# Mutating a minibinder against Anabaena CcbP

The binder covers a patch of CcbP, a calcium-binding protein from Anabaena, where an acidic loop runs into a helix bearing methionine and aromatic side chains. A short neighbouring helix completes the surface.

Target sequence: MENKKIQQTNKSREKRIYDEIIVDCYDEIEQMMGWWYYLDNTLKFPFTAKCIKTKNISPLKIGETVKAIGMGALEDCESDMFVIIEWCGRKLGVPFAQLEPAKSHTQAGQVAEDWRYWSRH

Starting binder, 69 residues: MKEEAKKQLIELIRKGPMEVMFYKAAVRRGFRRGLTVEDFKEVAETLKKYGLLPEEMIEKLEEAIKEAQ

Folding the sequences together gives this model.
Amino acid sequence: MENKKIQQTNKSREKRIYDEIIVDCYDEIEQMMGWWYYLDNTLKFPFTAKCIKTKNISPLKIGETVKAIGMGALEDCESDMFVIIEWCGRKLGVPFAQLEPAKSHTQAGQVAEDWRYWSRH
Amino acid sequence: MKEEAKKQLIELIRKGPMEVMFYKAAVRRGFRRGLTVEDFKEVAETLKKYGLLPEEMIEKLEEAIKEAQ
């Protein structure tokens, strides 16, 4: 039962990605533009999120809570998706893959899982 | 599907960098999603009408549309 639910969830996720988000994209530039548009329109900023992994380019530590307030500029998202967060009284861009939206933000949580799924594969 | 493709094109061009390479990528995908030259002309007219893109860049968008035909 658990494996069957995971398998069906992944099938649904792949359908959203390949039939909607990056439909008719041929190259990486087009795929990143499709993802940026999707994230910008579905994340419903602002939302609270927790850091779940470290990245060399980011000061966040695992467990830190932040408020995501918008997408990073499209030109900055050519090879990764960045979100703008409020952190220590400042605003900065961090990789979206670092963040797990709070469970009260169900759609943002699904979108984060979709992005981590695709960007890993 | 066609209306969503036009809406996405407008938003990507409006919010993206003013660079011909991005316009060409957005236009190529638009054709693959079934947009026609007339659809692209309508998009360019919308961007021009509402002042969403400088005239110089409207011309570059129009050139990208012609090249992708």
């Amino acid at each position: 039962m658990e494996n069957k639910k995971i398998q069906q969830t992944n099938k649904s996720r792949e359908k959203r990605i390949y039939d909607e988000i990056i439909v008719d994209c041929y190259d990486e530039i087009e795929q990143m533009m499709g993802w940026w548009y999707y994230l910008d329109n579905t994340l419903k900023f602002p939302f609270t999120a927790k850091c779940i992994k470290t990245k060399n380019i980011s000061p966040l530590k695992i467990g830190e809570t932040v408020k995501a307030i918008g997408m990073g500029a499209l030109e900055d998202c050519e090879s990764d998706m960045f979100v703008i967060i409020e952190w220590c009284g400042r605003k900065l861009g961090v990789p979206f893959a670092q963040l797990e939206p709070a469970k009260s933000h169900t759609q943002a949580g699904q979108v984060a899982e979709d992005w981590r799924y695709w960007s890993r594969h | 599907m066609k209306e969503e493709a036009k809406k996405q094109l407008i938003e990507l061009i409006r919010k993206g960098p003013m660079e011909v390479m991005f316009y060409k990528a957005a236009v190529r995908r638009g054709f693959r999603r079934g947009l026609t030259v007339e659809d692209f002309k309508e998009v360019a007219e919308t961007l021009k009408k509402y002042g969403l893109l400088p005239e110089e860049m409207i011309e570059k968008l129009e050139e990208a549309i012609k090249e992708a035909q």

All structures and binding effects here are computed, and none has been tested experimentally. Each design is compared with the parent sequence, the best one so far. Mutated residues always belong to the binder, and the partners they contact belong to the target.

## Design 1: Glu11Leu, Phe22Tyr, Arg29Lys, Arg32Ala

Glu11 rests on the target's Tyr37, and Phe22 on Met33, Leu74 and Glu78. Both arginines hydrogen-bond to the target's backbone, and Arg32 pairs with Glu30. Would I regret ordering these mutations?

Prediction: Probably; binding gets much worse. No reliable pose emerges. Losing both arginines' grip on the acidic loop is a plausible cause.

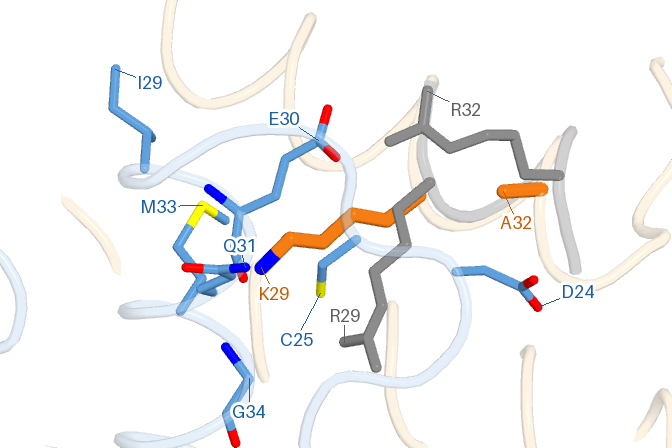
Arg29Lys and Arg32Ala overlaid on the parent's pose near Asp24 and Glu30, with old side chains gray, new ones orange and target residues blue. Here and below, any dashes link polar atoms that lie close in one sampled model; the text counts only contacts that most of the models share.

## Design 2: Glu19Lys, Phe22Gln, Ala44Val

Phe22 lies against the target's Met33, Leu74 and Glu78, while Glu19 and Ala44 have no lasting contacts. Do these mutations damage binding?

Prediction: They don't; binding improves greatly, and this becomes the parent sequence. Lys19 touches Glu75 and forms a salt bridge with Glu78. Gln22 keeps the Met33 contact and hydrogen-bonds to Leu74's backbone, while Val44 stays clear. Elsewhere, the binder's Glu11 gains a hydrogen bond to Tyr37 and Glu4 loses one. A positive charge beside glutamates and a partner for the backbone both make chemical sense, though neither is tested alone.

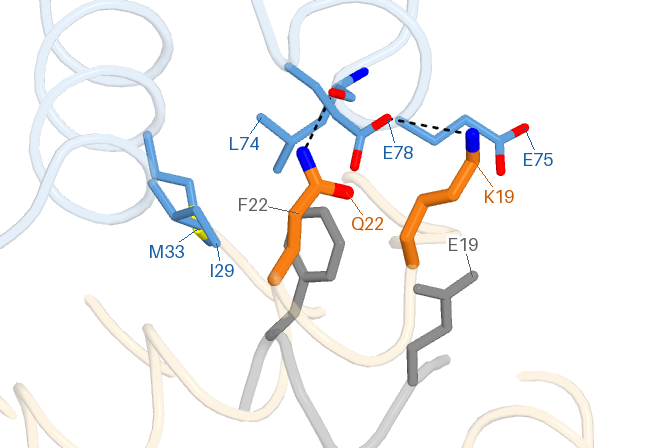
Phe22Gln and Glu19Lys near the target's Met33, Leu74, Glu75 and Glu78.

## Design 3: Met18Gln, Arg28His

Met18 sits against the target's Met33 and Leu74, and Arg28 forms salt bridges with Asp27 and Glu30. Does this pair raise binding?

Prediction: It doesn't; it lowers it sharply, leaving the placement uncertain. Glutamine is more polar than methionine, and histidine is shorter than arginine and mostly uncharged. Either could matter.

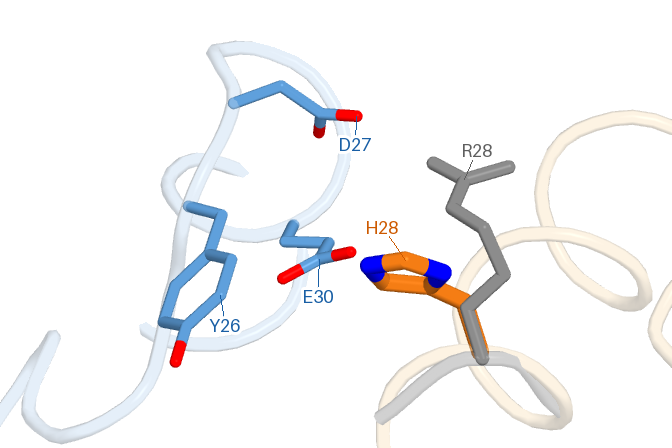
Arg28His overlaid on the parent's pose near Asp27 and Glu30.

## Design 4: Met1Asn, Gly30Asn

Neither Met1 nor Gly30 consistently touches the target. Any binding penalty from replacing them?

Prediction: None; it's a bonus, and both mutations carry forward. The asparagines also stay off the target, although the binder's Lys15 now packs against Asp40, and Gln22 against Leu74. Replacing a flexible glycine may steady the second helix, but the contacts offer no clear explanation.

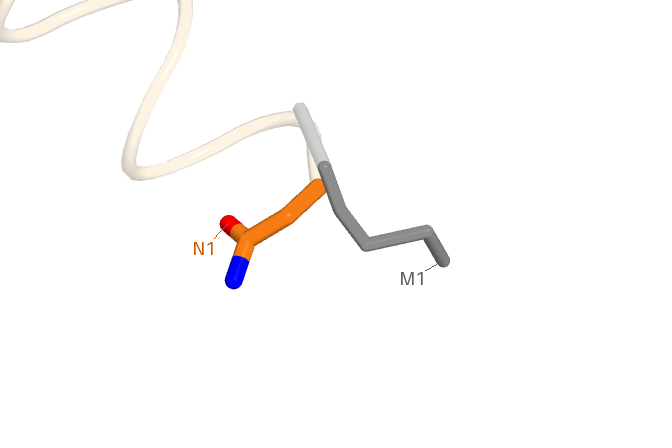
Met1Asn, with no target residue close enough to draw.

## Design 5: Ala5Val, Gln8Glu, Glu11Asp, Thr46Ile

Gln8 and Glu11 lean on the target's Tyr37, with Glu11 also hydrogen-bonding to it. Ala5 and Thr46 make no regular contact. Could you say whether these changes are favourable?

Prediction: Yes, favourable, and this is the new parent sequence. Glu8 and Asp11 preserve those interactions, while Val5 and Ile46 remain outside the interface. The binder's Lys15 gains contact with Tyr37, but Leu12 and Gln22 stop packing against Leu74. This reshuffling doesn't reveal which mutation helps.

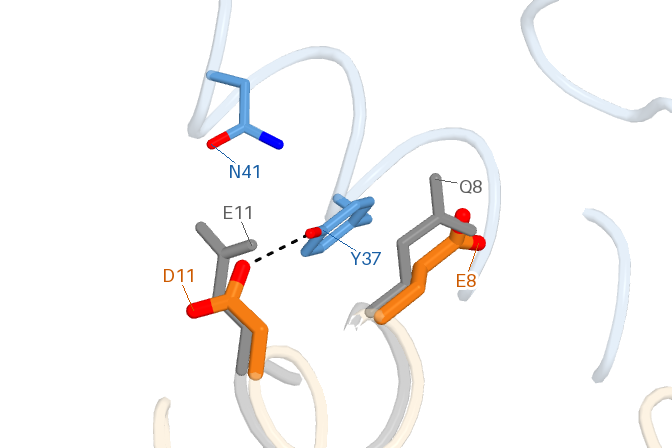
Glu11Asp and Gln8Glu beside the target's Tyr37 and Asn41.

## Design 6: Pro17Asp, Lys19Tyr

Pro17 only grazes the target's Glu75, while Lys19 touches it and pairs with Glu78. How do these mutations affect the thermodynamic favourability of binding?

Prediction: It goes down steeply, with no dependable pose. Removing a positive charge and adding a negative one probably suits this acidic patch poorly.

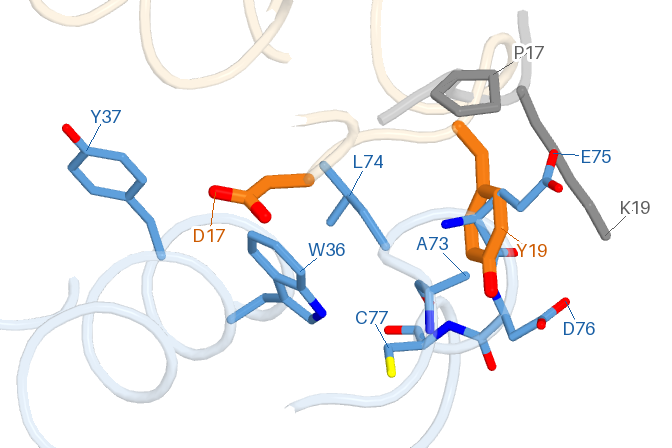
Lys19Tyr and Pro17Asp overlaid on the parent's pose near Leu74, Glu75 and Asp76.

## Design 7: Pro17Phe, Arg33His

Pro17 brushes the target's Glu75, and Arg33 lies against Asp24. Is this an order I'd regret?

Prediction: Probably; binding is far weaker, and the model cannot settle on a complex. Proline may shape the turn between the binder's first two helices, and histidine gives up positive charge beside an aspartate.

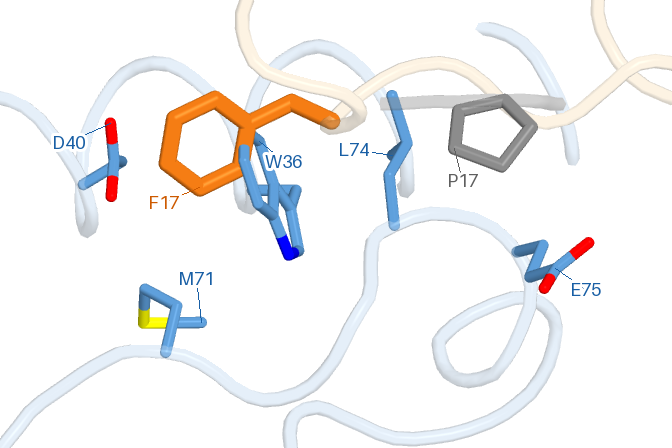
Pro17Phe overlaid on the parent's pose near Trp36, Leu74 and Glu75.

## Design 8: Lys15Glu, Gln22Met, Ala25Lys, Arg28Glu

Lys15 lies on the target's Trp36 and Tyr37 and pairs with Asp40. Gln22 contacts Met33 and Leu74's backbone, Ala25 sits against Ile29 and Glu30, and Arg28 bridges Asp27 and Glu30. Does this set damage binding?

Prediction: It does; binding suffers badly and the pose becomes unreliable. The charge reversals likely turn salt bridges into repulsion, and Met22's side chain cannot replace glutamine's hydrogen bond.

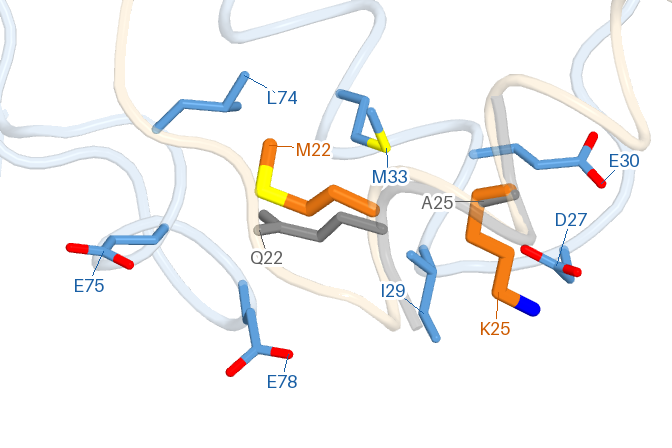
Gln22Met and Ala25Lys overlaid on the parent's pose near Ile29, Glu30, Met33 and Leu74.

## Design 9: Lys15Pro, Arg29Asn

Lys15 contacts the target's Trp36, Tyr37 and Asp40. Arg29 hydrogen-bonds to Val23's backbone and rests on Asp24 and Cys25. Do these mutations raise binding?

Prediction: They don't; they lower it greatly, and no convincing complex forms. Both replacements lose reach and charge, and proline may also distort the end of the first helix.

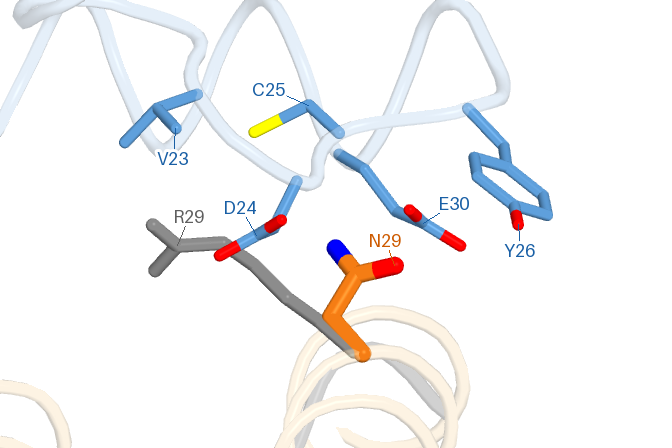
Arg29Asn overlaid on the parent's pose near Val23, Asp24 and Cys25.

## Design 10: Lys19Trp, Met21Glu, Gln22Leu, Arg32Glu

Lys19 pairs with the target's Glu78, Met21 touches Ile29, and Gln22 contacts Met33 and Leu74. Arg32 engages Asp24's backbone, Tyr26 and Glu30. Any binding penalty here?

Prediction: Yes, a heavy penalty, with no trustworthy placement. The binder loses salt-bridge partners and presents new acids to an acidic surface, which probably contributes.

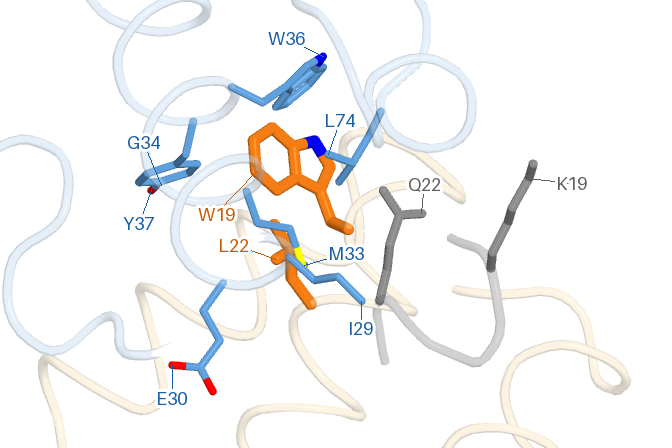
Lys19Trp and Gln22Leu overlaid on the parent's pose near Met33, Trp36 and Leu74.

## Design 11: Asp11Arg, Ala25Lys, Arg32Glu

Asp11 hydrogen-bonds to the target's Tyr37, Ala25 sits against Ile29 and Glu30, and Arg32 pairs with Glu30. Would you call this combination favourable?

Prediction: No, strongly unfavourable, and the pose is unresolved. Net positive charge rises, so its location presumably matters: Glu32 would face another acid, and Lys25 may not fit.

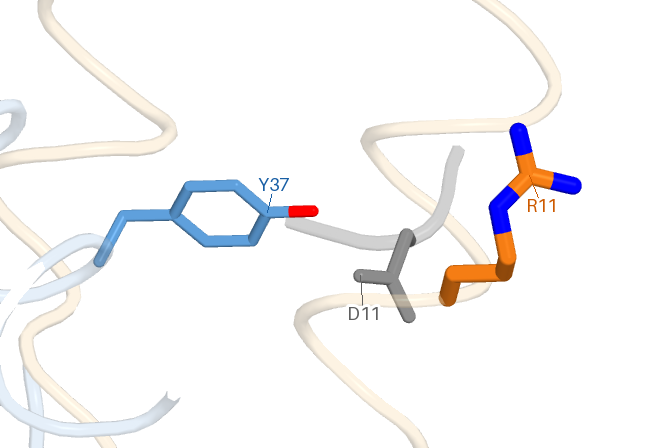
Asp11Arg overlaid on the parent's pose beside Tyr37.

## Design 12: Glu8Met, Asp11Val, Lys15Gln, Ala26Val

Glu8, Asp11 and Lys15 all contact the target's Tyr37, and Lys15 also reaches Trp36 and Asp40. Ala26 skims Met33. What happens to the favourability of binding?

Prediction: It drops sharply, and the binder finds no clear position. Extra hydrophobicity apparently cannot make up for the missing Tyr37 hydrogen bond and Asp40 salt bridge.

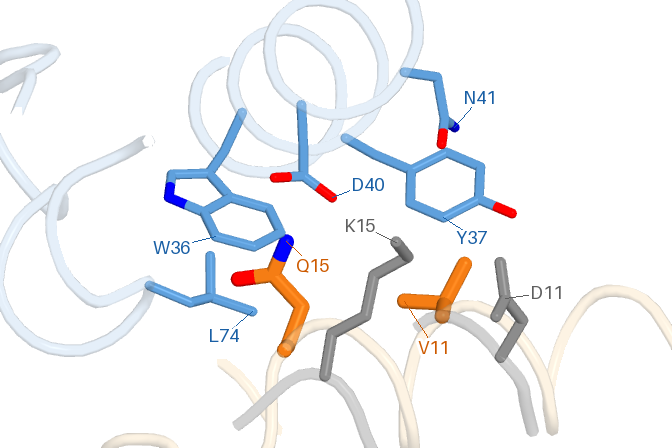
Lys15Gln and Asp11Val overlaid on the parent's pose near Trp36, Tyr37 and Asp40.

## Design 13: Ala25Thr

Ala25 tucks against the target's Ile29 and Glu30. Would I regret ordering threonine here?

Prediction: Probably; binding gets much worse, without a credible pose. This mutation alone is enough. Branched threonine may crowd a tight spot or weaken the helix, and crowding would also fit the earlier Ala25Lys results.

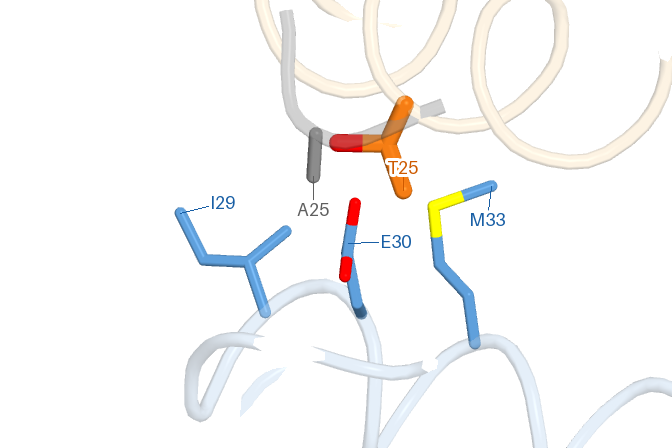
Ala25Thr near the target's Ile29, Glu30 and Met33.

## Design 14: Val20Leu

Val20, early in the binder's second helix, has no persistent target contact. Does leucine damage binding?

Prediction: It doesn't; binding improves, and this becomes the parent sequence. Leu20 makes no lasting contact either, and the binder's Lys19 lets go of Glu75, so contacts don't explain the gain. Leucine suits helices better than valine and may stabilise the fold.

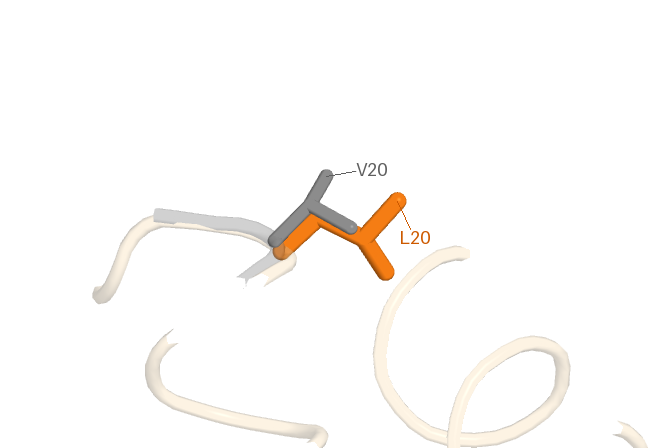
Val20Leu, with no target residue near enough to show.

## Design 15: Lys15Ser, Arg29Asn

Lys15 contacts the target's Trp36, Tyr37 and Asp40, and now hydrogen-bonds to Asn41. Arg29 binds the backbone of Val23 and Asp24. Does this pair raise binding?

Prediction: It doesn't; it lowers it severely, leaving the pose in doubt. Serine is less disruptive to a helix than design 9's proline, yet the result is similar. Lost reach and charge could explain both, though the shared Arg29Asn might suffice.

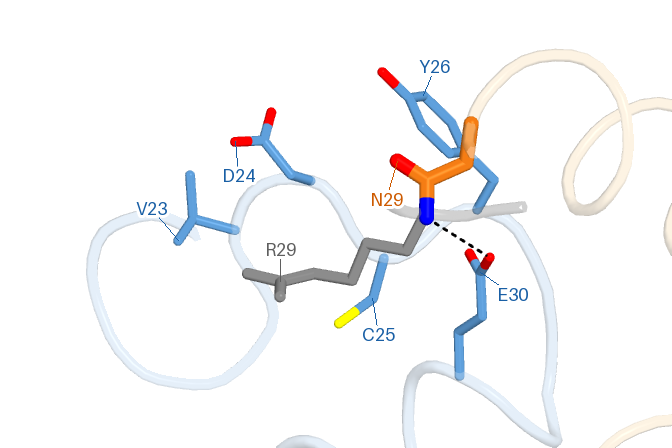
Arg29Asn near the target's Val23, Asp24 and Cys25.

## Design 16: Ala26Tyr, Arg32Leu

Ala26 just reaches the target's Met33. Arg32 hydrogen-bonds to Asp24's backbone, rests on Tyr26 and pairs with Glu30. Is there a binding penalty?

Prediction: Yes, a large one, with no well-defined complex. Leucine cannot supply arginine's polar interactions, and tyrosine may be too bulky.

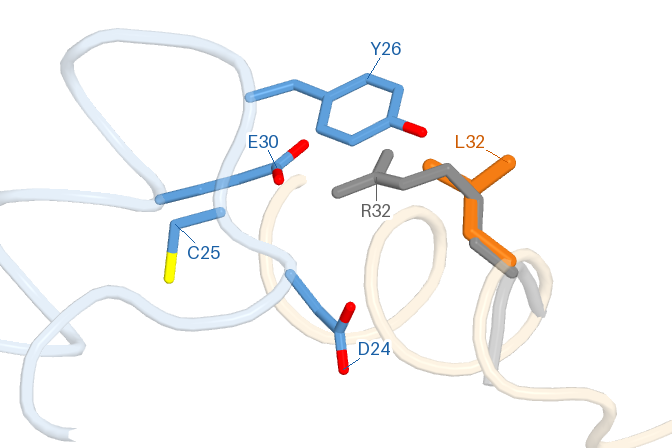
Arg32Leu overlaid on the parent's pose near Asp24, Tyr26 and Glu30.

## Design 17: Glu8Asp, Lys15Arg, Ala26Gly

Glu8 touches the target's Tyr37, Lys15 spans Trp36, Tyr37, Asp40 and Asn41, and Ala26 grazes Met33. Could you tell me whether these swaps are favourable?

Prediction: No, very unfavourable, and the placement is uncertain. Every charge is preserved, so shape may be responsible: arginine's broader tip might fit poorly, or glycine might loosen the helix.

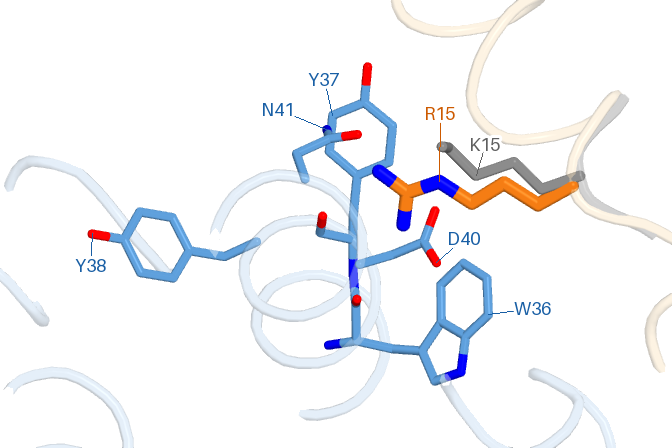
Lys15Arg overlaid on the parent's pose near Trp36, Tyr37, Asp40 and Asn41.

## Design 18: Asp11Arg, Met18Phe, Gln22Leu, Gly51Leu

Asp11 hydrogen-bonds to the target's Tyr37, Met18 and Gln22 both contact Met33 and Leu74, and Gly51 is outside the interface. How does the favourability of binding change?

Prediction: It falls a long way, with no reliable pose. Leu22 cannot offer glutamine's hydrogen bond, and rigid phenylalanine may fit less well than methionine, but the causes can't be separated.

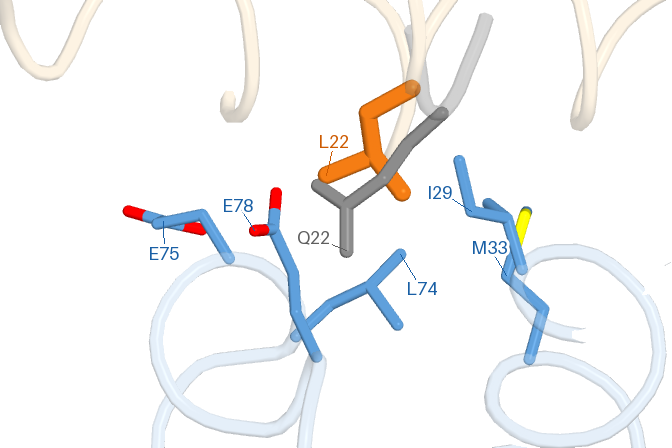
Gln22Leu near the target's Met33, Leu74 and Glu78.

## Design 19: Arg28His

Arg28 forms salt bridges with the target's Asp27 and Glu30. Would I regret ordering this mutation by itself?

Prediction: Probably; binding gets far worse, and no convincing pose remains. Histidine likely lacks the length and charge to hold these acids. That could also account for design 3, leaving Met18Gln's effect unknown.

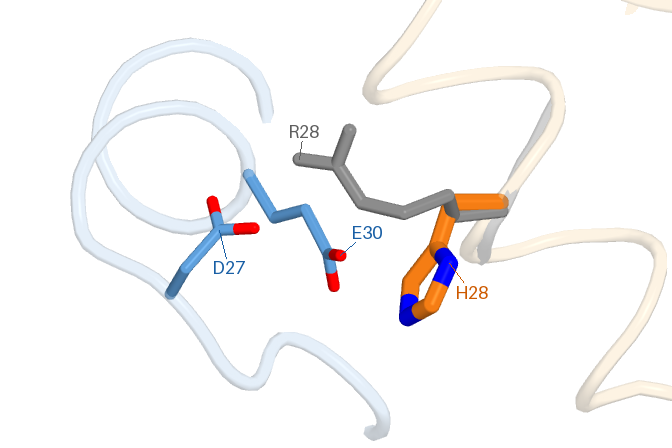
Arg28His overlaid on the parent's pose beside Asp27 and Glu30.

## The resulting binder

Design 14 is the best overall, carrying the mutations from designs 2, 4 and 5 plus Val20Leu. It has a confidently modelled interface and is predicted to bind far better than the starting sequence.

Final sequence: NKEEVKKELIDLIRKGPMKLMQYKAAVRRNFRRGLTVEDFKEVVEILKKYGLLPEEMIEKLEEAIKEAQ

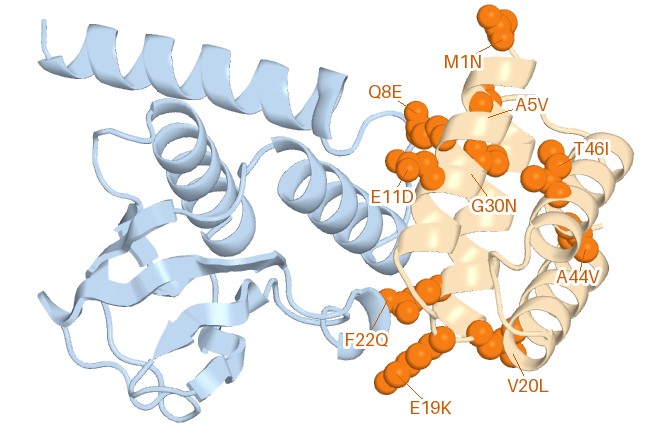
The final complex, with the target pale blue, the binder pale orange and side chains that differ from the start as orange spheres.

## What this target wants

The predictions favour long, positive side chains placed against particular acids. The binder's Arg28, Arg29, Arg32 and Arg33 engage the target from Val23 to Glu30 through salt bridges, packing and backbone hydrogen bonds. Its Lys15 pairs with the target's Asp40, and Lys19 with Glu78.

Between these anchors, the models favour a close fit. The binder's Met18 covers the target's Met33 and Leu74, Met21 meets Ile29, and position 25 stays a small alanine. Gln22 combines packing with a hydrogen bond to Leu74's backbone. The binder's Glu8, Asp11 and Leu12 surround the target's Tyr37, with Asp11 supplying a hydrogen bond. Positions without contacts can matter too, as Leu20 shows.

The predictions argue against removing or reversing the positive charges, enlarging Ala25, or trading polar contacts for hydrophobic bulk. The evidence is clearest for Arg28 and Ala25, each mutated alone; the other interface preferences are inferred from modelled contacts and combined mutations.